The binder covers a largely hydrophobic surface of the transcriptional regulator MraZ from the Microgenomates group, where leucines and phenylalanines from helices and strands meet inside a rim of charged residues and loops. All structures and binding outcomes described here are computed predictions, not measurements.

The target sequence is: MFIGRYYHNLENKGRLAIPKSFRSQLKSGGVITRGLDGCLFLFPASSWKKLSAKLASLPLTNPAARNFTRLLVQQATPLELDSQGRTLIPDHLRSQANLTKKIVVAGALTRIEIWDQSRYHSHLEKLEQDSSQIETAISELNI

The starting design, a minibinder of 68 residues, is: DLIKAIVKAFKTNPPVGKKLLKDLKKMDGDIEEVLEEADKNGASAEQIAAIFLAIVDVEEEEEEEEEQ

The predicted pose of the binder on its target:
């Protein structure tokens, strides 16, 4: 289970330190790939296995099977931690997420998200704005 | 109905949509029907992928709670 957020810098040649609290859950390996909303996803092997099994259970006519395969599965690469707990983020994924120097590594329970720091905070501001609008709309319903 | 509310929530606030998915699952509702409803309503490829991932997350989170 991945919880919290950590602020790290992207190192030379695209290596990124994984927070120590997350590393123990990655000892059996994992996958890094394109995420949603402009981030990257890092899945531990167990979560990737469950996701893959669910995907395989869907009929080929199901749009979720096709969309998830094209957007995420086809861009996936194996997670490899070095002796210092860093992983290589491939060039195509760094470009996809528009990663610069400052990085946020955030827990999303079953997976890790890797964000450019500026884009993370911009996205978070939009979510807080949208959530407040929904809460306001709900509170105005006196049913 | 709840399925349509979930699809609508995922358009504007995916965390709310995920919470409603958990509620649907607790009611023994068909959470995979949400994918069909989203597709019928013209959801984008990324929106449908987000709903699928949320379904997998809900199922995985429930399994972790049962193991503890």
């Amino acid at each position: 289970m991945f919880i919290g957020r950590y602020y790290h810098n992207l190192e030379n040649k695209g290596r990124l330190a994984i927070p120590k609290s997350f590393r123990s859950q990655l000892k059996s390996g994992g996958v890094i790939t394109r995420g949603l909303d402009g981030c990257l996803f890092l899945f531990p092997a167990s979560s990737w296995k469950k996701l893959s099994a669910k995907l395989a259970s869907l009929p080929l006519t199901n749009p979720a099977a096709r969309n998830f395969t094209r957007l995420l599965v086809q861009q996936a690469t194996p997670l490899e931690l070095d002796s210092q707990g860093r992983t290589l983020i491939p060039d195509h994924l760094r470009s996809q997420a528009n990663l610069t120097k400052k990085i946020v590594v955030a827990g999303a329970l079953t997976r890790i998200e890797i964000w450019d720091q500026s884009r993370y905070h911009s996205h978070l501001e939009k979510l807080e704005q949208d959530s407040s609008q929904i809460e306001t709309a709900i509170s105005e319903l006196n049913i | 109905d709840l399925i349509k509310a979930i699809v609508k929530a995922f358009k504007t606030n995916p965390p709310v949509g995920k919470k409603l998915l958990k509620d649907l699952k607790k009611m023994d509702g068909d959470i995979e029907e949400v994918l069909e409803e989203a597709d019928k309503n013209g959801a984008s490829a990324e929106q449908i992928a987000a709903i699928f991932l949320a379904i997998v997350d809900v199922e995985e989170e429930e399994e972790e709670e049962e193991e503890q």

The binder's fourth helix supplies most of the starting interface. Its F52 lies among target L51, K54, L55, L58, A64 and F68, with binder L53 alongside, while its acidic residues pair with target R34, K50, K54 and R111. Each mutant is built on and compared with the current lead, initially this design, and all substitutions are in the binder.

L35Y/L53R/E60N is predicted to destabilize the complex severely, and no reliable binding mode emerges. In the lead, binder L35 touches target A64, binder E60 hydrogen-bonds to target S47, and binder L53 nestles against target F41, F43, F68 and R111. Arginine at 53 would put a charge among aromatic rings and beside another arginine, a plausible cause, though the other substitutions may contribute.

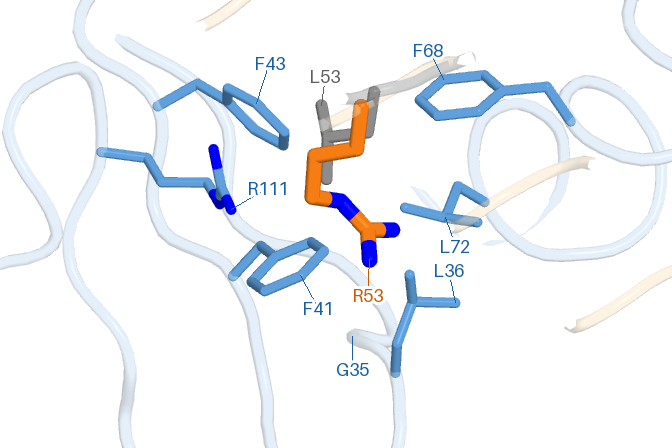
L53R laid onto the lead's pose near target F41, F43, F68 and R111, with the old side chain gray, the new one orange and target residues blue. Each close-up shows one of several predicted models, with close polar atoms joined by dashes; the text goes by what most predictions agree on, which may be fewer bonds.

K19R/E46R/A49G leaves predicted stability about the same and is not kept. Binder E46 pairs with target R34 but lies near the like charge of target D37; arginine pairs with D37 instead, perhaps an even trade. Binder position 49 only grazes the target, and position 19 makes no lasting contact. The binder shifts, bringing its D39 into hydrogen bonds with target T61 and N62.

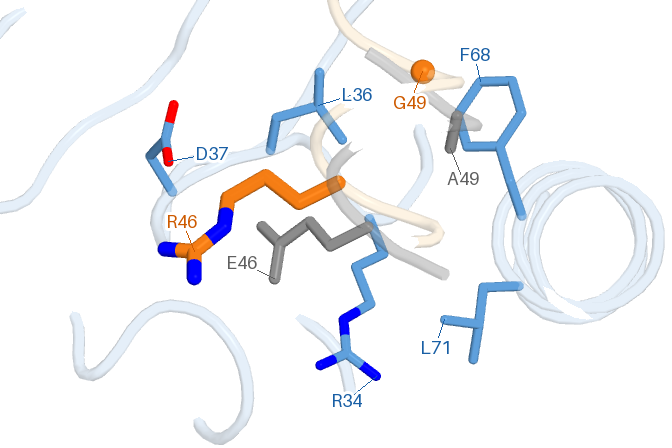
E46R and A49G beside target R34, L36, D37 and F68.

T12Y/L53A is strongly disfavored by the calculation. The mutant cannot be placed with confidence. Because binder T12 has no steady contact to lose, the likelier cause is alanine at 53, too short to fill the space against target F41, F43 and F68.

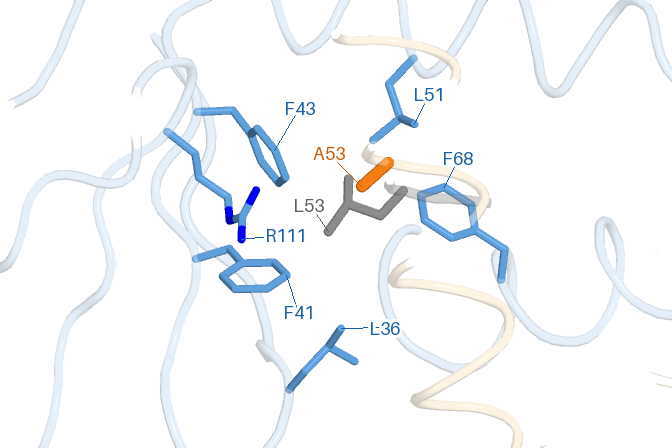
L53A among target F41, F43, F68 and R111.

For E46V/F52Y/D57E, the predicted effect is large and negative, with no dependable pose. Tyrosine adds a hydroxyl to the mostly nonpolar surroundings of binder F52, glutamate lengthens the side chain that reaches target T110 and R111, and valine cannot pair with target R34. Any of these could be responsible.

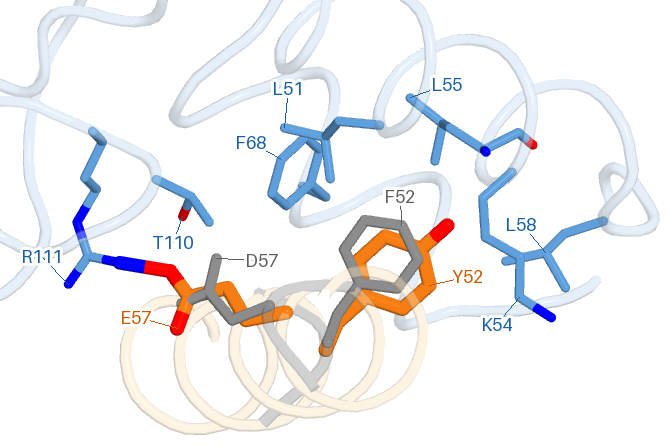
F52Y and D57E with target L51, L55, F68, T110 and R111.

E46R/A49G/V56F is predicted to stabilize the complex and becomes the current lead. Where binder V56 touched target L51 and K54, phenylalanine spans target K50, L51 and T110. Binder R46 pairs with target D37, and a shift in pose brings binder N13 and P15 onto target L127. Since E46R/A49G made little difference alongside K19R, the broader hydrophobic face at 56 is the likeliest source of the gain.

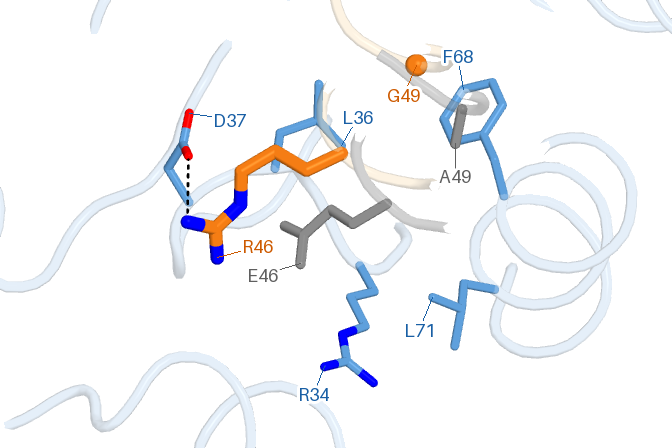
E46R and A49G near target L36, D37, F68 and L71.

The calculation disfavors N13D/D39E. Binder N13 hydrogen-bonds to the backbone of target L127, whereas aspartate, which lacks the amide donor, retains only the contact with target I134. The longer glutamate at 39 still reaches target N62 but leaves target L60. Binder P15, V16 and L35 also lose contacts, suggesting that both regions loosen.

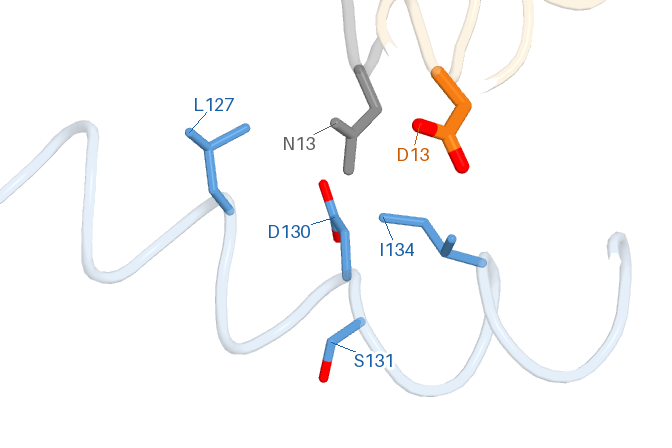
N13D facing target L127, D130, S131 and I134.

N13G/L20M/F56R has a strongly negative predicted effect and yields no trustworthy arrangement. Glycine removes the side chain lying against target L127, S131 and I134, and methionine replaces a leucine touching target I138. Arginine at 56 would trade aromatic packing for a positive charge near target K50, which may be the heaviest cost.

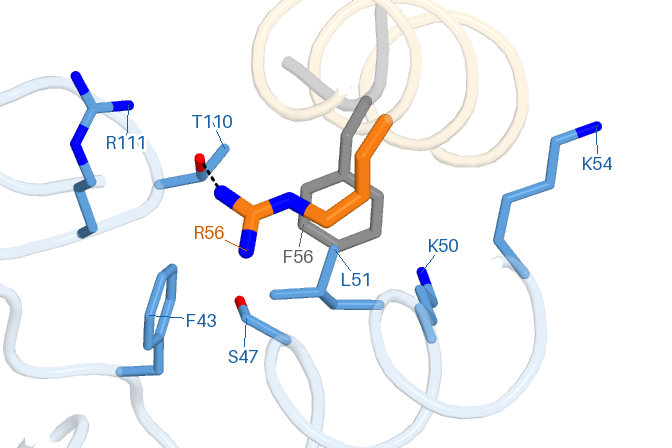
F56R near target K50, L51, K54 and T110.

D39A/G49A/F56V is expected to destabilize the complex greatly, leaving its geometry uncertain. Binder positions 49 and 56 revert to their starting residues, while alanine removes the carboxylate facing the target loop at L60 and N62. The starting design accommodates both A49 and V56, so the loss may reflect weakening the loop contact and the central packing together.

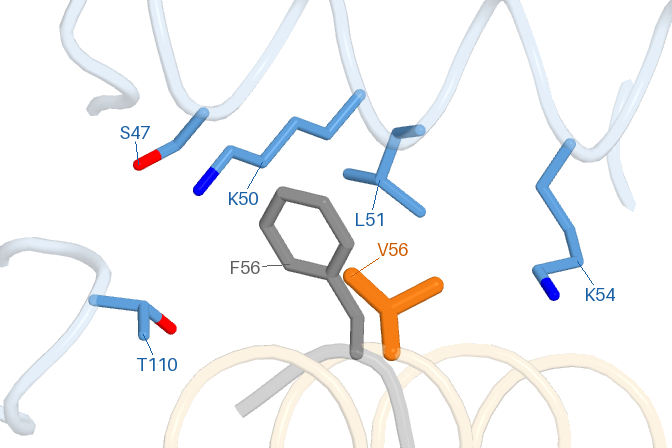
F56V with target K50, L51, K54 and T110.

G49D/E59P is heavily disfavored by the calculation, which finds no convincing pose. Binder G49 sits close to target L36 and F68, a poor environment for a carboxylate. Proline removes the salt bridge from binder E59 to target K54 and probably distorts the main binding helix. Either could suffice.

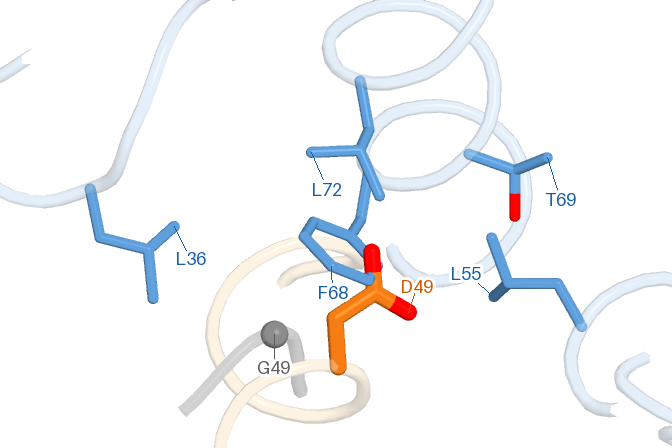
G49D laid onto the lead's pose near target L36, F68 and L72.

The predicted effect of R46D/D57Q is negative. Binder position 46 switches its salt bridge from target D37 back to R34. Glutamine at 57 gives up the bonds to target T110 and R111, instead reaching the backbone of target A108 and touching L109. Binder L35 and D39 also lose contacts with the target loop spanning L58 to N62, so the cost may be spread across the interface.

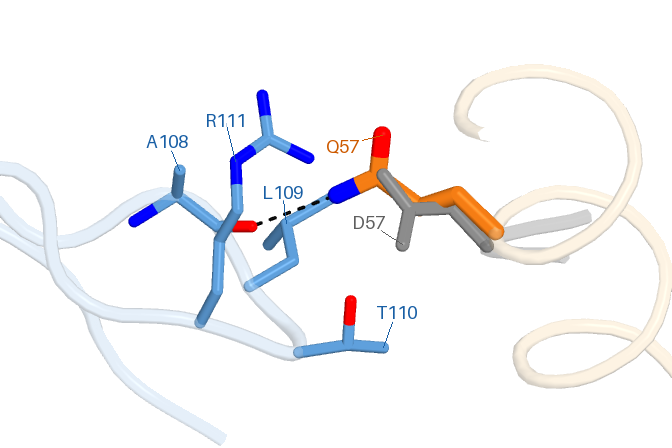
D57Q beside target A108, L109, T110 and R111.

G49A/F52M is predicted to destabilize the complex by a wide margin. Methionine keeps contact with target L55 and L58 but loses target L51, K54 and F68, while the new alanine meets F68. As alanine at 49 is tolerated in the starting design, loss of the broad ring at 52 is the more probable explanation.

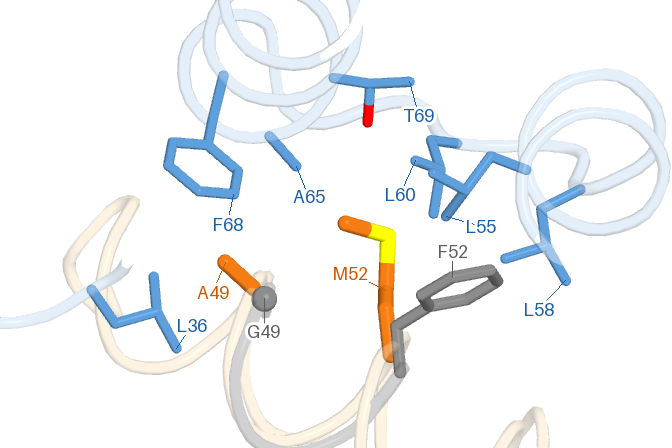
F52M and G49A among target L36, L55, L58 and F68.

S44D/E64S is essentially neutral in the calculation, and the lead stays. Serine and aspartate at 44 both just brush target A64, and binder E64 has only a glancing contact with target M1 to lose. These positions appear too peripheral here to matter much.

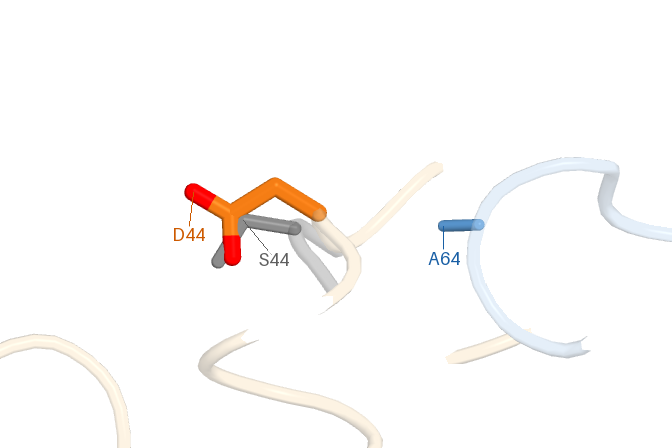
S44D next to target A64.

G42A/I48Y/E60K is favored by the calculation and becomes the current lead. Binder I48 touched target A65; tyrosine extends that contact to target F68. The backbone of binder A42 now hydrogen-bonds to target N62. Lysine at 60, however, replaces a salt bridge to target K50 with a like-charge approach, and binder N13 loses its hold on target L127 and S131. The gains at 42 and 48 presumably outweigh these costs, though neither is tested alone.

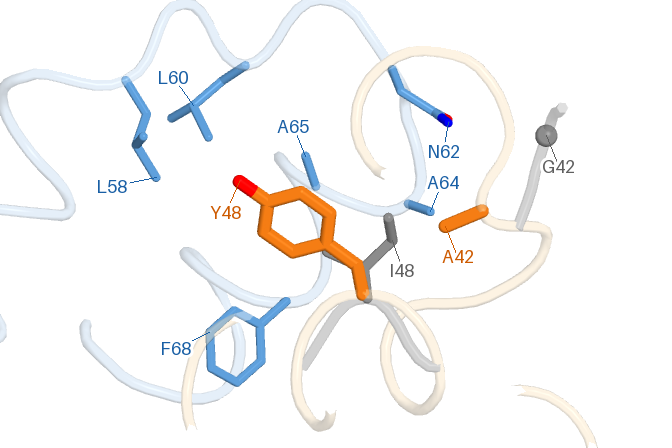
I48Y and G42A with target N62, A64, A65 and F68.

T12K/D39A is predicted to destabilize the complex. In the lead, binder D39 hydrogen-bonds to the side chain of target T61 and the backbone of T61 and N62; alanine scarcely reaches this loop. Binder L35 and A42 lose their loop contacts too. Position 12 is marginal with either residue, which points to the missing aspartate.

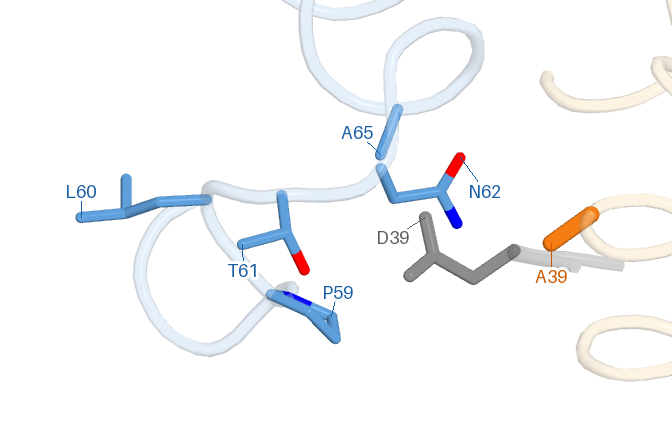
D39A against target P59, L60, T61 and N62.

With F56Y/D57N, predicted stability hardly changes, and neither substitution is carried forward. Tyrosine preserves the ring's packing and adds a hydrogen bond to the backbone of target S47. Asparagine loses the salt bridge to target R111 but bonds to target T110 and the backbone of A108. The charge at 57 thus seems replaceable when new hydrogen bonds compensate.

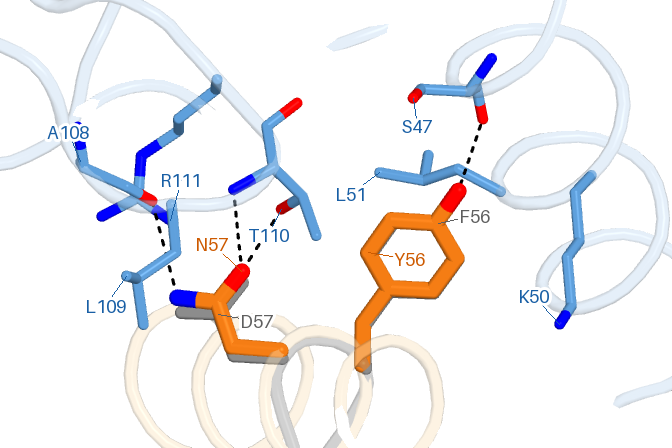
F56Y and D57N near target S47, L51, A108, T110 and R111.

The calculation strongly disfavors F52H/F56W. The smaller, more polar histidine only skims target L58 and F68, abandoning most of the phenylalanine's packing. Tryptophan stays engaged, with target F43, S47, L51 and T110, but binder E32 loses its salt bridge to target K54. Poor filling at 52 is the simplest reading, although the bulk at 56 may also displace the helix.

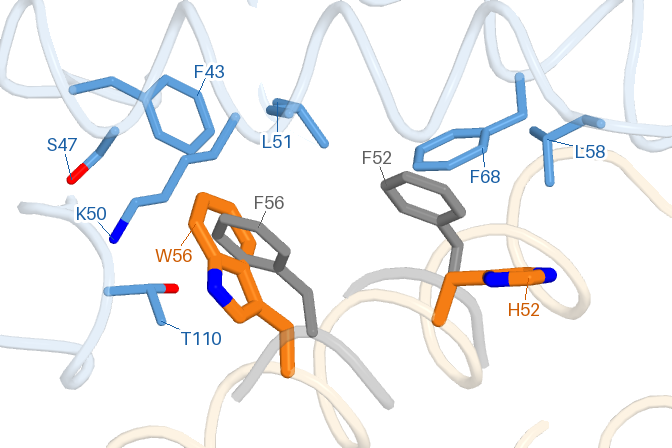
F56W and F52H among target F43, L51, L58, F68 and T110.

N41Q/A45D/R46E has a large negative predicted effect, and no well-defined complex results. Binder A45 rests on target N67 and F68, so aspartate would press a charge against an aromatic ring. Glutamate at 46 forfeits the pairing with target D37, but is tolerated in the starting design, and binder N41 hardly meets the target. Suspicion therefore falls mainly on A45D.

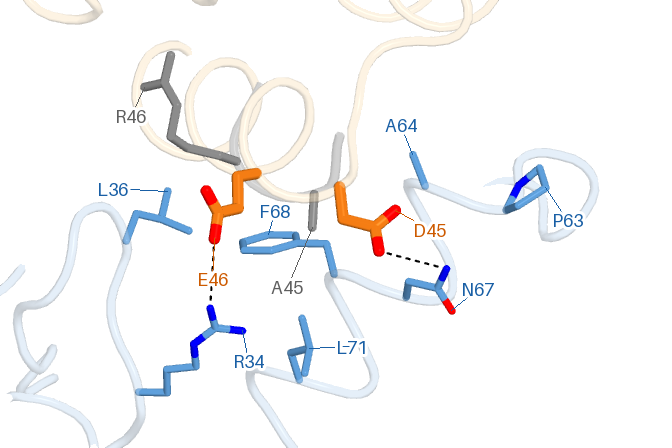
A45D and R46E near target R34, L36, N67 and F68.

For K19R/K60A, the predicted effect is positive, and both substitutions are kept. Binder K19 had no stable partner, whereas arginine forms a salt bridge with target E135. Alanine at 60 gives up most contact with target T110 but removes the positive charge beside target K50. Both changes may help; the same arginine found no partner earlier, so its role seems to depend on the pose.

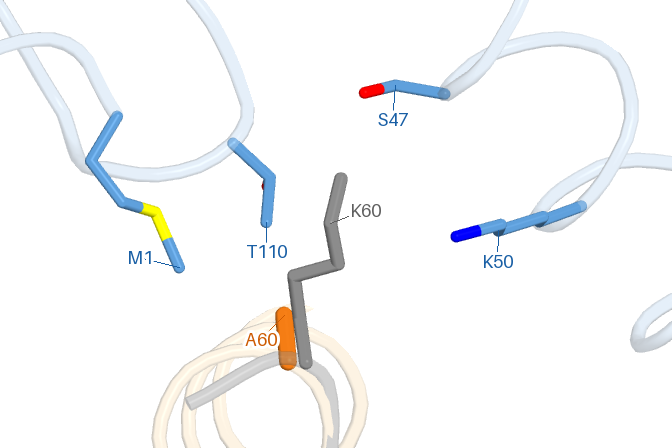
K60A beside target M1, S47, K50 and T110.

This mutant is the best design overall and is predicted to form a far more stable complex than the starting design, from which it differs by K19R/G42A/E46R/I48Y/A49G/V56F/E60A.

Its sequence is: DLIKAIVKAFKTNPPVGKRLLKDLKKMDGDIEEVLEEADKNAASARQYGAIFLAIFDVEAEEEEEEEQ

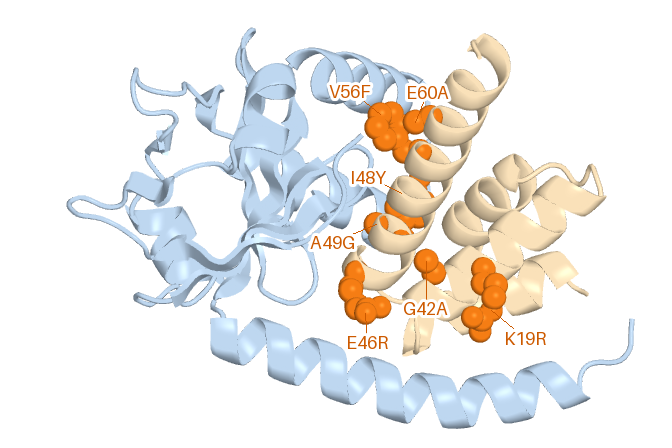
The whole final complex, with the target pale blue, the binder pale orange and side chains that differ from the start as orange spheres.

The predictions favor a binder whose fourth helix presents a broad hydrophobic face, although the substitutions came in groups and each preference is an inference. That face has phenylalanine at 52 against target L51, L55, L58 and F68, leucine at 53 against target F41 and F68, phenylalanine or tyrosine at 56 over target K50, L51 and T110, and tyrosine at 48 beside target A65 and F68. Small, uncharged residues, alanine at 45 and glycine at 49, suit the close approach to target F68.

Around this core, the favored designs match the polar rim. Binder D39 hydrogen-bonds to the target loop at T61 and N62, and aspartate at 57, or asparagine alongside binder Y56, engages target T110. Binder arginines at 46 and 19 meet target D37 and E135, while binder glutamates at 32, 59 and 63 meet target K54 and K50. The predictions argue against charges at binder positions 45, 49, 53 and 56, smaller or more polar residues at 52 and 53, shortening or lengthening D39, and proline in the binding helix. A positive charge at 60, next to target K50, is probably also best avoided.